Client: The target is ribonuclease VapC from Campylobacterota: MMVYLDTNVLIYASVNQGTEKKRQALDLIERLIDSETLMLSTLVLQEFVFTLAKLKISNEIIKRDSDFYFGFVGVEYDYGTLREAVDSCCQGDSCKNINDIIHLYLAQKSKCKKLITFDKDFKKLAPPSTLKIEILS

The starting nanobody, numbered sequentially, is: QVQLVESGGGLVQPGGSLRLSCAASGSISSLNEIGWYRQAPGEQRESVASMYKNGGTYYADSVKGRFTISRDNAKNTVALQMNSLKPEDTAVYYCHALQLSNSELLEYWGQGTQVTVSS

Predicted complex (target, then binder):
Amino acid sequence: MMVYLDTNVLIYASVNQGTEKKRQALDLIERLIDSETLMLSTLVLQEFVFTLAKLKISNEIIKRDSDFYFGFVGVEYDYGTLREAVDSCCQGDSCKNINDIIHLYLAQKSKCKKLITFDKDFKKLAPPSTLKIEILS
Amino acid sequence: QVQLVESGGGLVQPGGSLRLSCAASGSISSLNEIGWYRQAPGEQRESVASMYKNGGTYYADSVKGRFTISRDNAKNTVALQMNSLKPEDTAVYYCHALQLSNSELLEYWGQGTQVTVSS
């Protein structure tokens, strides 16, 4: 059973913002690695690098942490995935959430049973019935 | 903590080959990533090749097809076979590893081994 992680889990694992969510994120990541169930995507890594850069994290740390997470990338989005996401978001008036919609398609494409995030808004995006959304608090 | 010790560097002519080895003090199977970085004089350190716990590999574009990373579980080492060497491969090569343990991402570096490609 594969588990897809949203980018904010990796952000909390890398950025110390009062520490409880960081420890929660790192513990989760470690458990998923140990059980060989961690799924990351190229979109997650793209957003991770962008977000750390916006937070003024040094390139040395960005490279170190992205090198670690590249080992768990198992799915990439392509033209077809993006086109389907655009069609979906235009029908549902949710295009401000285009990246989250792509995450849902990638979790489905990689046959994940669960997507884990700190973002409560994921449940509002009508996830496929085969994908359980777990919100961390 | 894990200690990394490189060996196998040296002077070689262009077109030649070298094999670098990295010995780890703990089991390499406990490392999430192990691989090689290099730093040429006046340059920033760059990743060259990596091997992940799941068997996946990464190679920098500048070395693809010429370098091969491999693991020897019996010797508890990771090797970098470097073929068709060019003067631009001249650098100090560092063994590097990453480990997530006890909810902490740990980074390990070797001391480095010099590779010089010169006619």
């Amino acid at each position: 059973m594969m588990v897809y992680l949203d980018t904010n889990v990796l952000i909390y694992a890398s950025v110390n913002q009062g520490t409880e969510k960081k420890r929660q994120a790192l513990d989760l990541i470690e458990r998923l690695i140990d059980s060989e169930t961690l799924m990351l995507s190229t979109l997650v890594l793209q957003e991770f690098v962008f977000t750390l850069a916006k937070l003024k994290i040094s390139n040395e740390i960005i490279k170190r942490d992205s090198d670690f997470y590249f080992g768990f990338v198992g799915v990439e989005y392509d033209y077809g995935t993006l086109r389907e996401a655009v069609d979906s978001c235009c029908q549902g008036d949710s295009c401000k959430n285009i990246n989250d919609i792509i995450h849902l398609y990638l979790a489905q494409k990689s046959k994940c049973k669960k997507l884990i995030t700190f973002d409560k808004d994921f449940k509002k995006l009508a996830p496929p019935s085969t994908l359980k959304i777990e919100i961390l608090s | 903590q894990v200690q990394l010790v490189e060996s196998g560097g040296g002077l070689v002519q262009p077109g030649g080959s070298l094999r670098l080895s990295c010995a780890a003090s703990g089991s390499i199977s406990s490392l999430n990533e192990i691989g090689w970085y290099r730093q040429a004089p006046g340059e920033q350190r760059e990743s060259v090749a990596s091997m992940y716990k799941n068997g996946g590999t990464y190679y920098a574009d500048s070395v693809k097809g010429r370098f091969t990373i491999s693991r020897d579980n019996a010797k508890n080492t990771v090797a970098l076979q470097m073929n068709s060497l060019k003067p631009e491969d001249t650098a100090v090569y560092y063994c590097h590893a990453l480990q997530l343990s006890n909810s902490e991402l740990l980074e390990y570096w070797g001391q480095g081994t010099q590779v010089t490609v010169s006619s």

Consultant: The structures and binding effects here are all computed estimates, which only experiments could confirm.

Client: Say whether the binder mutation E33R raises binding.

Consultant: It does, by a large predicted margin. In CDR1, Glu33 has no steady target contact, whereas Arg33 lies against the target's Asp67 and forms a salt bridge with it. Replacing a like charge with an opposite one probably explains the gain. E33R enters the baseline, the design each new step builds on.

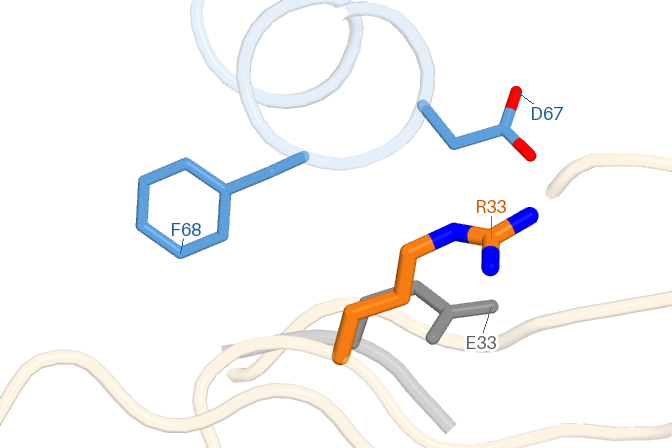
E33R beside target Asp67 and Phe68, with the old side chain gray, the new one orange and target residues blue. Throughout, dashed lines are the polar contacts of just the one model drawn; the text follows the consensus of the predictions, so the two can differ.

Client: Is L100I enhancing, neutral or detrimental for affinity?

Consultant: Detrimental, in the prediction, so Leu100 stays. Either side chain at this CDR3 position touches the target's Ile29, Glu30 and Phe68. However, the binder loses Arg33's salt bridge and Asn102's backbone hydrogen bond to target Glu30. Isoleucine branches closer to the backbone, which may shift how this design sits.

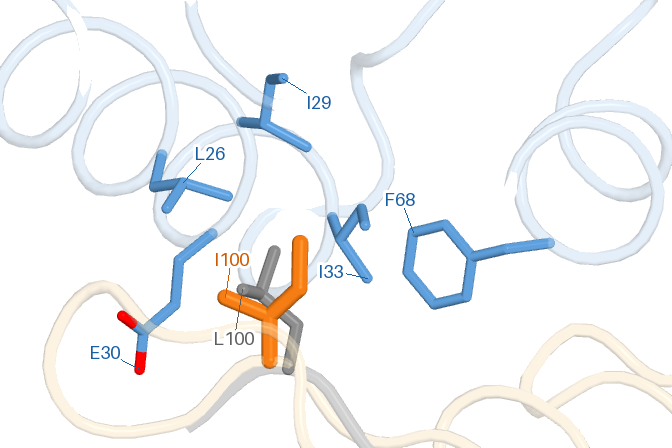
L100I among target Leu26, Ile29, Glu30, Ile33 and Phe68.

Client: Does K53S weaken or strengthen the binder's grip?

Consultant: It strengthens the modelled grip and joins the baseline. Neither residue at this CDR2 position touches the target steadily, so the effect looks indirect. Next door, binder Asn54 regains a hydrogen bond that the starting design makes to the backbone of target Gly71, perhaps because serine lets the loop settle.

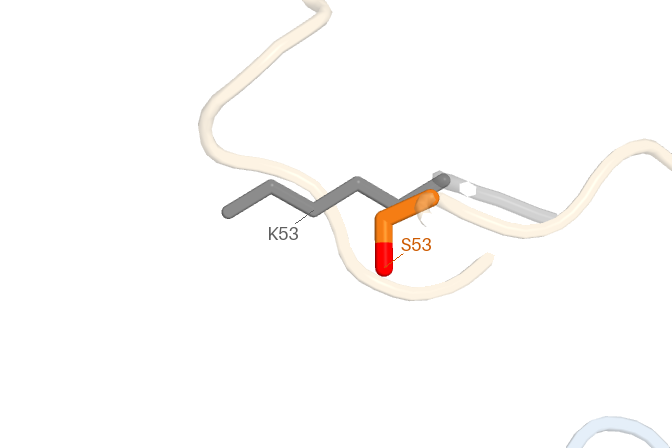
K53S, with no target residue near enough to draw.

Client: What would you expect from Y52R?

Consultant: Expect much weaker binding, so Tyr52 stays. This CDR2 tyrosine rests on target Gly71 and hydrogen-bonds to the backbone of target Asp67. Arginine keeps only the Gly71 contact. The rigid ring may position its hydroxyl in a way a flexible, charged chain cannot imitate.

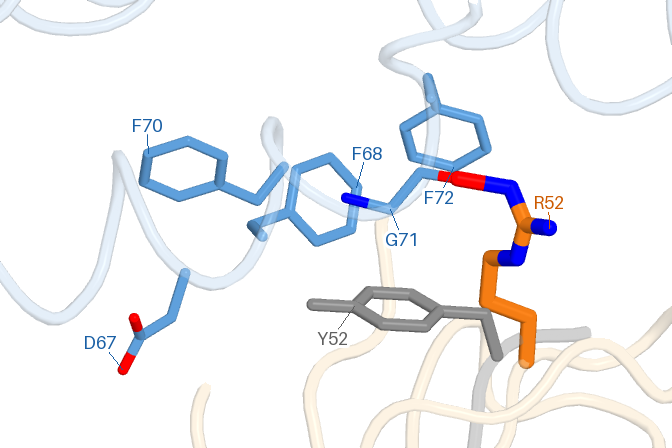
Y52R near target Asp67, Phe68, Gly71 and Phe72.

Client: Does R33K make the binder less effective?

Consultant: No, it is predicted to be about equally effective. Lysine preserves the packing and salt bridge with target Asp67, suggesting that either long, positive side chain serves. Binder Tyr52 and Leu98 add contacts with that aspartate, to no clear benefit. The baseline keeps Arg33.

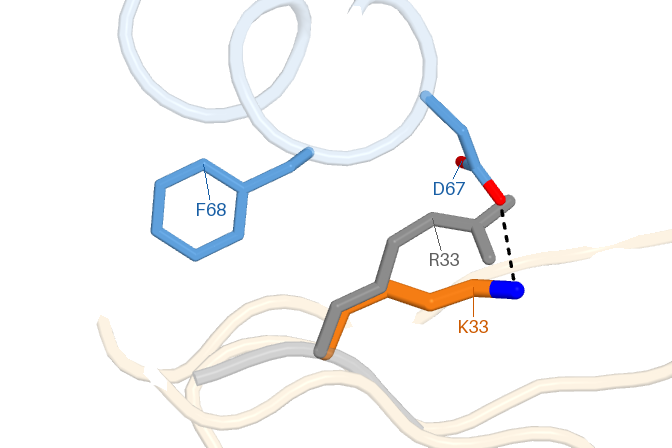
R33K next to target Asp67 and Phe68.

Client: Is S101H an improvement?

Consultant: No, computed binding is neither better nor worse, and Ser101 remains. Serine and histidine both merely graze the target's Glu30, so the ring adds bulk to CDR3 without finding a partner.

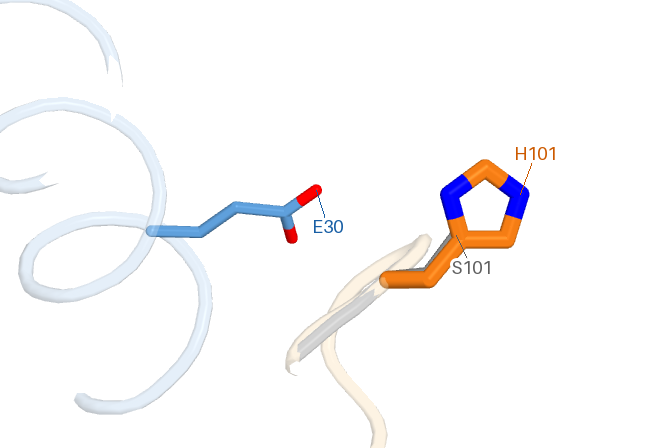
S101H near target Glu30.

Client: Say whether S101K raises binding.

Consultant: It doesn't; predicted binding is flat. Lysine could in principle pair with the target's Glu30, but it only brushes it, as serine does. A nearby opposite charge is apparently not enough, and Ser101 stays.

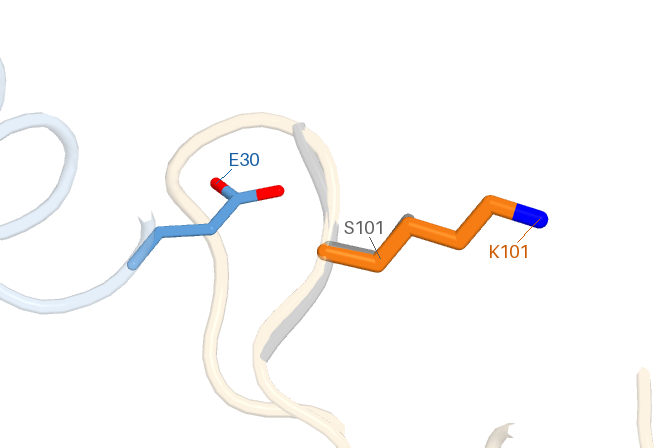
S101K near target Glu30.

Client: How would you classify L98W?

Consultant: Strongly detrimental to predicted affinity, so it is dropped. In CDR3, tryptophan touches the target's Arg64 and Phe68 just as leucine does. But binder Leu100 loses its contact with Phe68, and Arg33 its salt bridge. The large ring probably crowds this spot and displaces its neighbors.

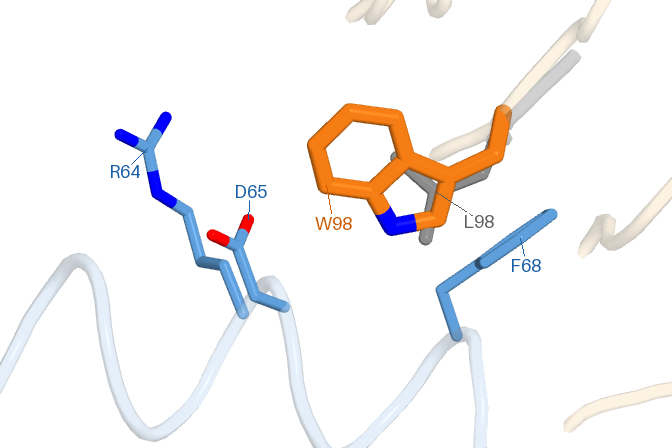
L98W beside target Arg64, Asp65 and Phe68.

Client: Do L98A, L100I and L105Q together weaken or strengthen the grip?

Consultant: They strengthen it in the model, and all three CDR3 mutations enter the baseline. Ala98 keeps target Phe68 but lets go of Arg64. Ile100 adds target Leu26 to its Ile29, Glu30 and Phe68 contacts. Where Leu105 leans on Phe68, Gln105 meets Leu26 and hydrogen-bonds to target Asp65.

Elsewhere, binder Arg33 trades its salt bridge for a hydrogen bond to Asp67's backbone and gains contact with Phe68, while binder Tyr52 reaches target Phe72. Since L100I alone is unfavorable, context seems to matter. A smaller residue 98 might let the surfaces refit, but no single mutation can be credited.

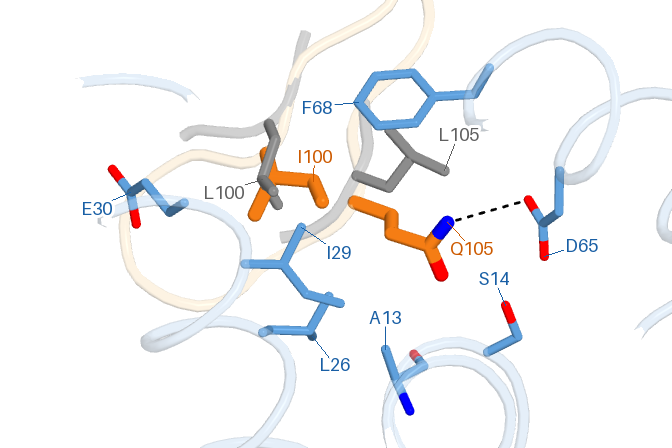
L100I and L105Q among target Leu26, Ile29, Glu30, Asp65 and Phe68.

Client: What would you expect from Y52N, I100V and S101G combined?

Consultant: Expect far weaker binding, so the baseline stands. The variant cannot be placed reliably on the target, leaving no new contacts to interpret. Shrinking binder Tyr52 and Ile100 could strip packing around target Phe68, and glycine could loosen CDR3, but these effects cannot be separated.

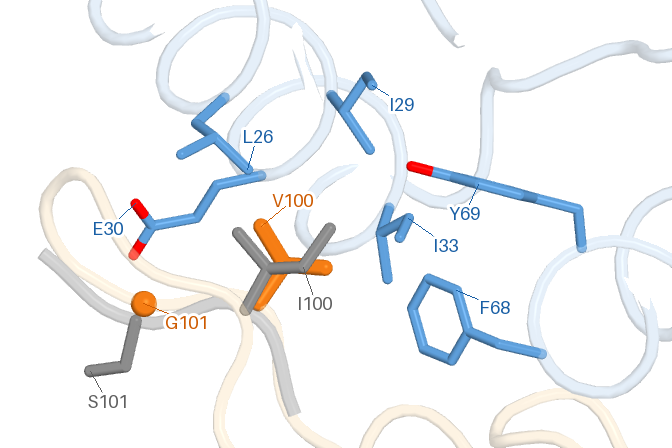
I100V and S101G with target Leu26, Ile29, Glu30 and Phe68.

Client: Do R33T, Y52K and S101N make the binder less effective?

Consultant: Yes, much less effective by prediction, and none is kept. Thr33 touches target Phe68 but loses Asp67. Lys52 holds target Gly71 and Phe72, bonding to Gly71's backbone, yet gives up Asp67 and Phe68. Asn101 still only skims target Glu30.

Binder Asn54 also loses its hold on Gly71 and Phe72, and binder Glu107 its salt bridge to target Arg64. Losing both hydrogen bonds to Asp67's backbone may matter, though the blame cannot be pinned on one mutation.

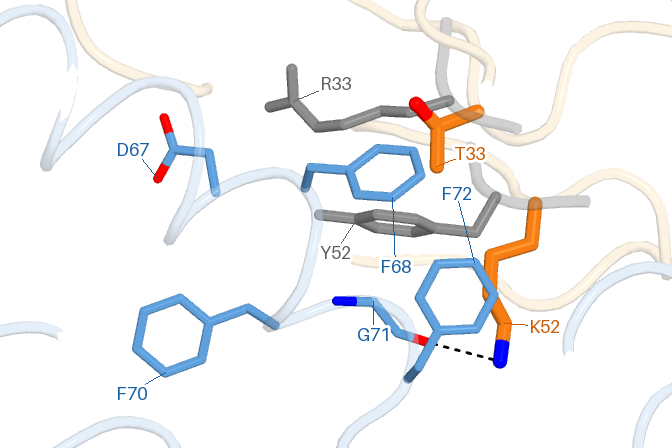
Y52K and R33T near target Asp67, Phe68, Gly71 and Phe72.

Client: Does S103G represent an improvement?

Consultant: No, modelled binding is about the same, so Ser103 stays in CDR3. Serine rests against the target's Arg23, while glycine instead makes a backbone hydrogen bond to target Asp27. One small contact seems to offset the other.

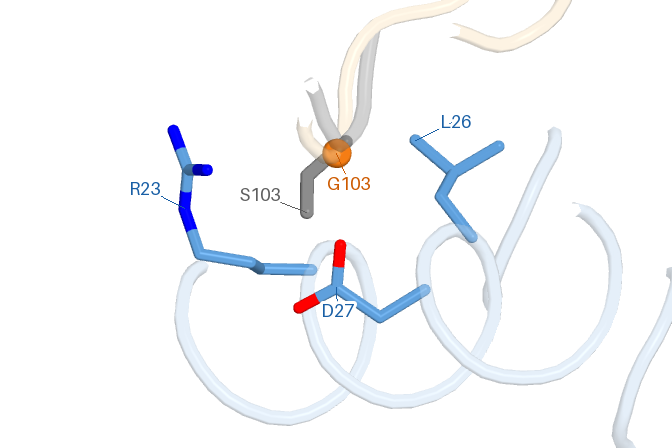
S103G beside target Arg23, Leu26 and Asp27.

Client: Say whether Y52L, I100V and S103N together raise binding.

Consultant: They don't; they lower predicted binding sharply, and the baseline holds. The variant has no dependable position on the target, so its contacts are unknown. Leucine lacks the hydroxyl that binder Tyr52 offers target Asp67, and valine is shorter than Ile100, but this step isolates no single cause.

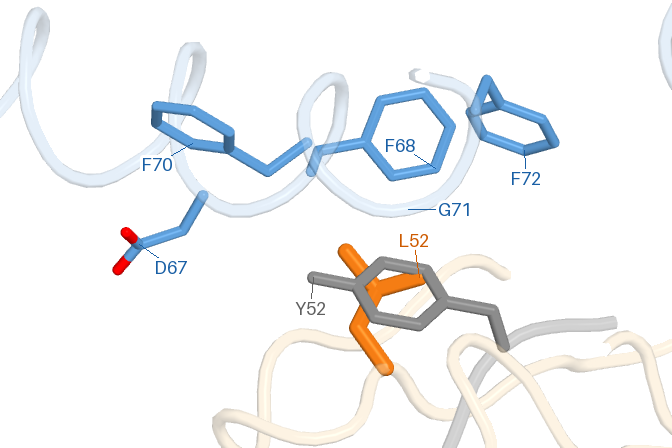
Y52L near target Asp67, Phe68, Gly71 and Phe72.

Client: Is Q99S enhancing, neutral or detrimental?

Consultant: Neutral for computed affinity, and Gln99 remains. Either residue hardly reaches the target's Phe68, so shortening this CDR3 side chain appears to remove little from the interface.

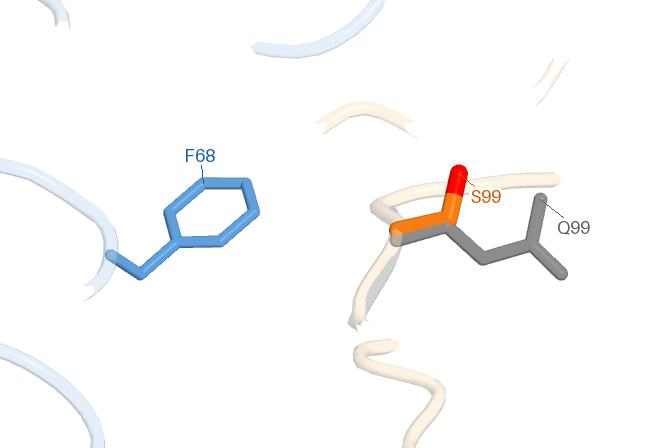
Q99S near target Phe68.

Client: Does N32T weaken or strengthen the grip?

Consultant: Neither, the predicted grip is essentially unchanged, so Asn32 stays in CDR1. Asparagine touches target Phe68, and threonine extends that to target Ile33 and Phe72. Meanwhile, binder Arg33 loses Phe68 and binder Asn102 loses its bond to target Glu30. Those losses may cancel the added hydrophobic contact.

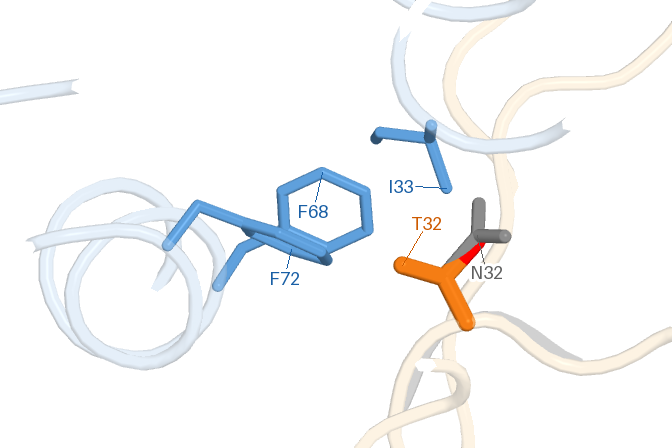
N32T among target Ile33, Phe68 and Phe72.

Client: What would you expect from N102L?

Consultant: Expect much weaker binding, so it is discarded. Asn102 in CDR3 makes a backbone hydrogen bond to target Glu30; with leucine, no trustworthy binding arrangement emerges. Leucine has the same backbone groups, so that contact alone doesn't explain the result. Asparagine may support a turn that leucine adopts less readily.

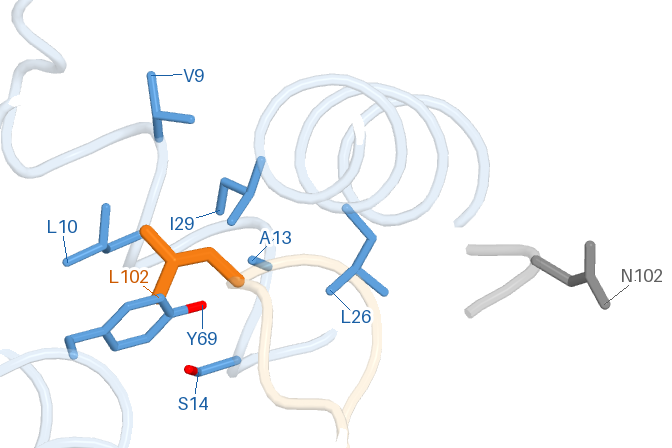
N102L laid onto the baseline's pose, near target Leu10, Ala13, Leu26, Ile29 and Tyr69.

Client: Do R33Y, I100L and Q105I together make the binder less effective?

Consultant: Yes, it is predicted to be far less effective, leaving the baseline unchanged. The modelled complex is too uncertain to assign contacts. Isoleucine cannot reproduce Gln105's side-chain hydrogen bonding near target Asp65, and the other mutations might disturb contacts with target Asp67 and Leu26, but each one's share is unknown.

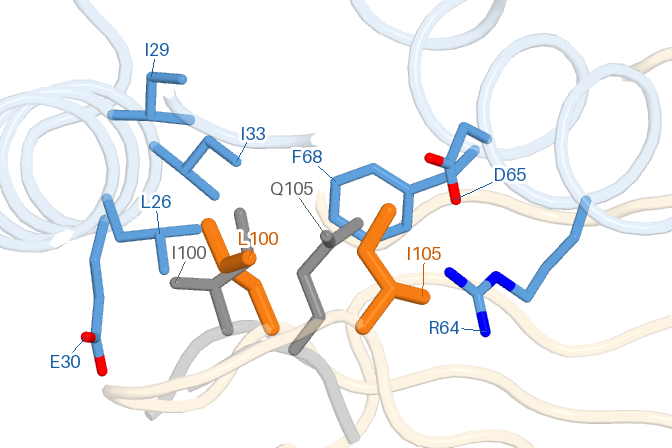
I100L and Q105I among target Leu26, Ile29, Glu30, Asp65 and Phe68.

Client: Is R33Y alone an improvement?

Consultant: No, a regression in the prediction, so Arg33 stays. Tyrosine keeps target Phe68 but loses both the packing and the backbone hydrogen bond at target Asp67. Binder Gln105 also slips off target Leu26. Together with the glutamate and lysine results, this suggests that position 33 does best with a long, positive side chain reaching Asp67.

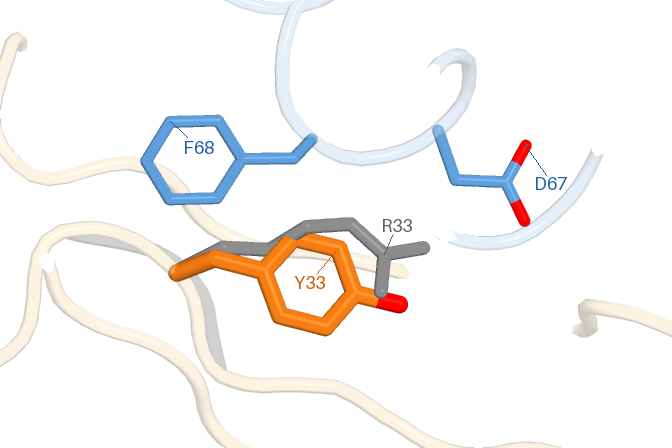
R33Y beside target Asp67 and Phe68.

Client: Which design comes out best overall?

Consultant: The one carrying E33R, K53S, L98A, L100I and L105Q, predicted to bind far better than the start and with a confidently modelled interface: QVQLVESGGGLVQPGGSLRLSCAASGSISSLNRIGWYRQAPGEQRESVASMYSNGGTYYADSVKGRFTISRDNAKNTVALQMNSLKPEDTAVYYCHAAQISNSEQLEYWGQGTQVTVSS

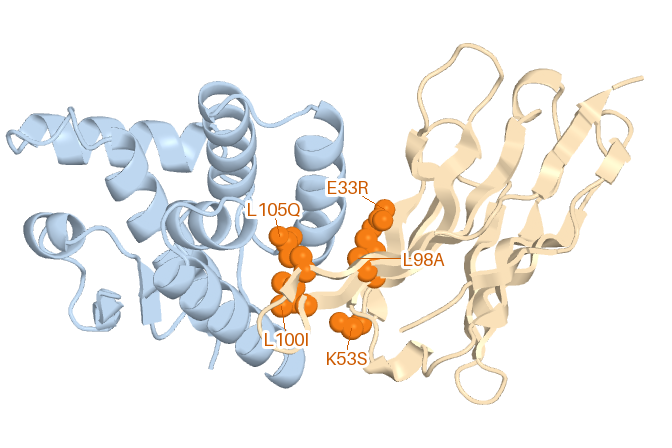
The whole final complex, with the target pale blue, the binder pale orange and side chains that differ from the start as orange spheres.

Client: What does this target want from a binder?

Consultant: The predictions favor surrounding the target's Phe68, here with binder residues 32, 33, 52, 98 and 100, while giving nearby acidic residues polar partners. On the binder, that means arginine or perhaps lysine at 33 and tyrosine at 52, which join framework Tyr37 in engaging target Asp67. Serine is preferred to lysine at 53, beside Asn54's bond to target Gly71.

In CDR3, they favor small Ala98, hydrophobic Ile100 and polar Gln105 as a set, with Asn102 at target Glu30 and Glu107 paired with target Arg64. Binder positions 32, 99, 101 and 103 tolerate the single mutations tried, without gain. The predictions argue against glutamate or tyrosine at 33, tryptophan at 98, leucine at 102 and giving up Tyr52.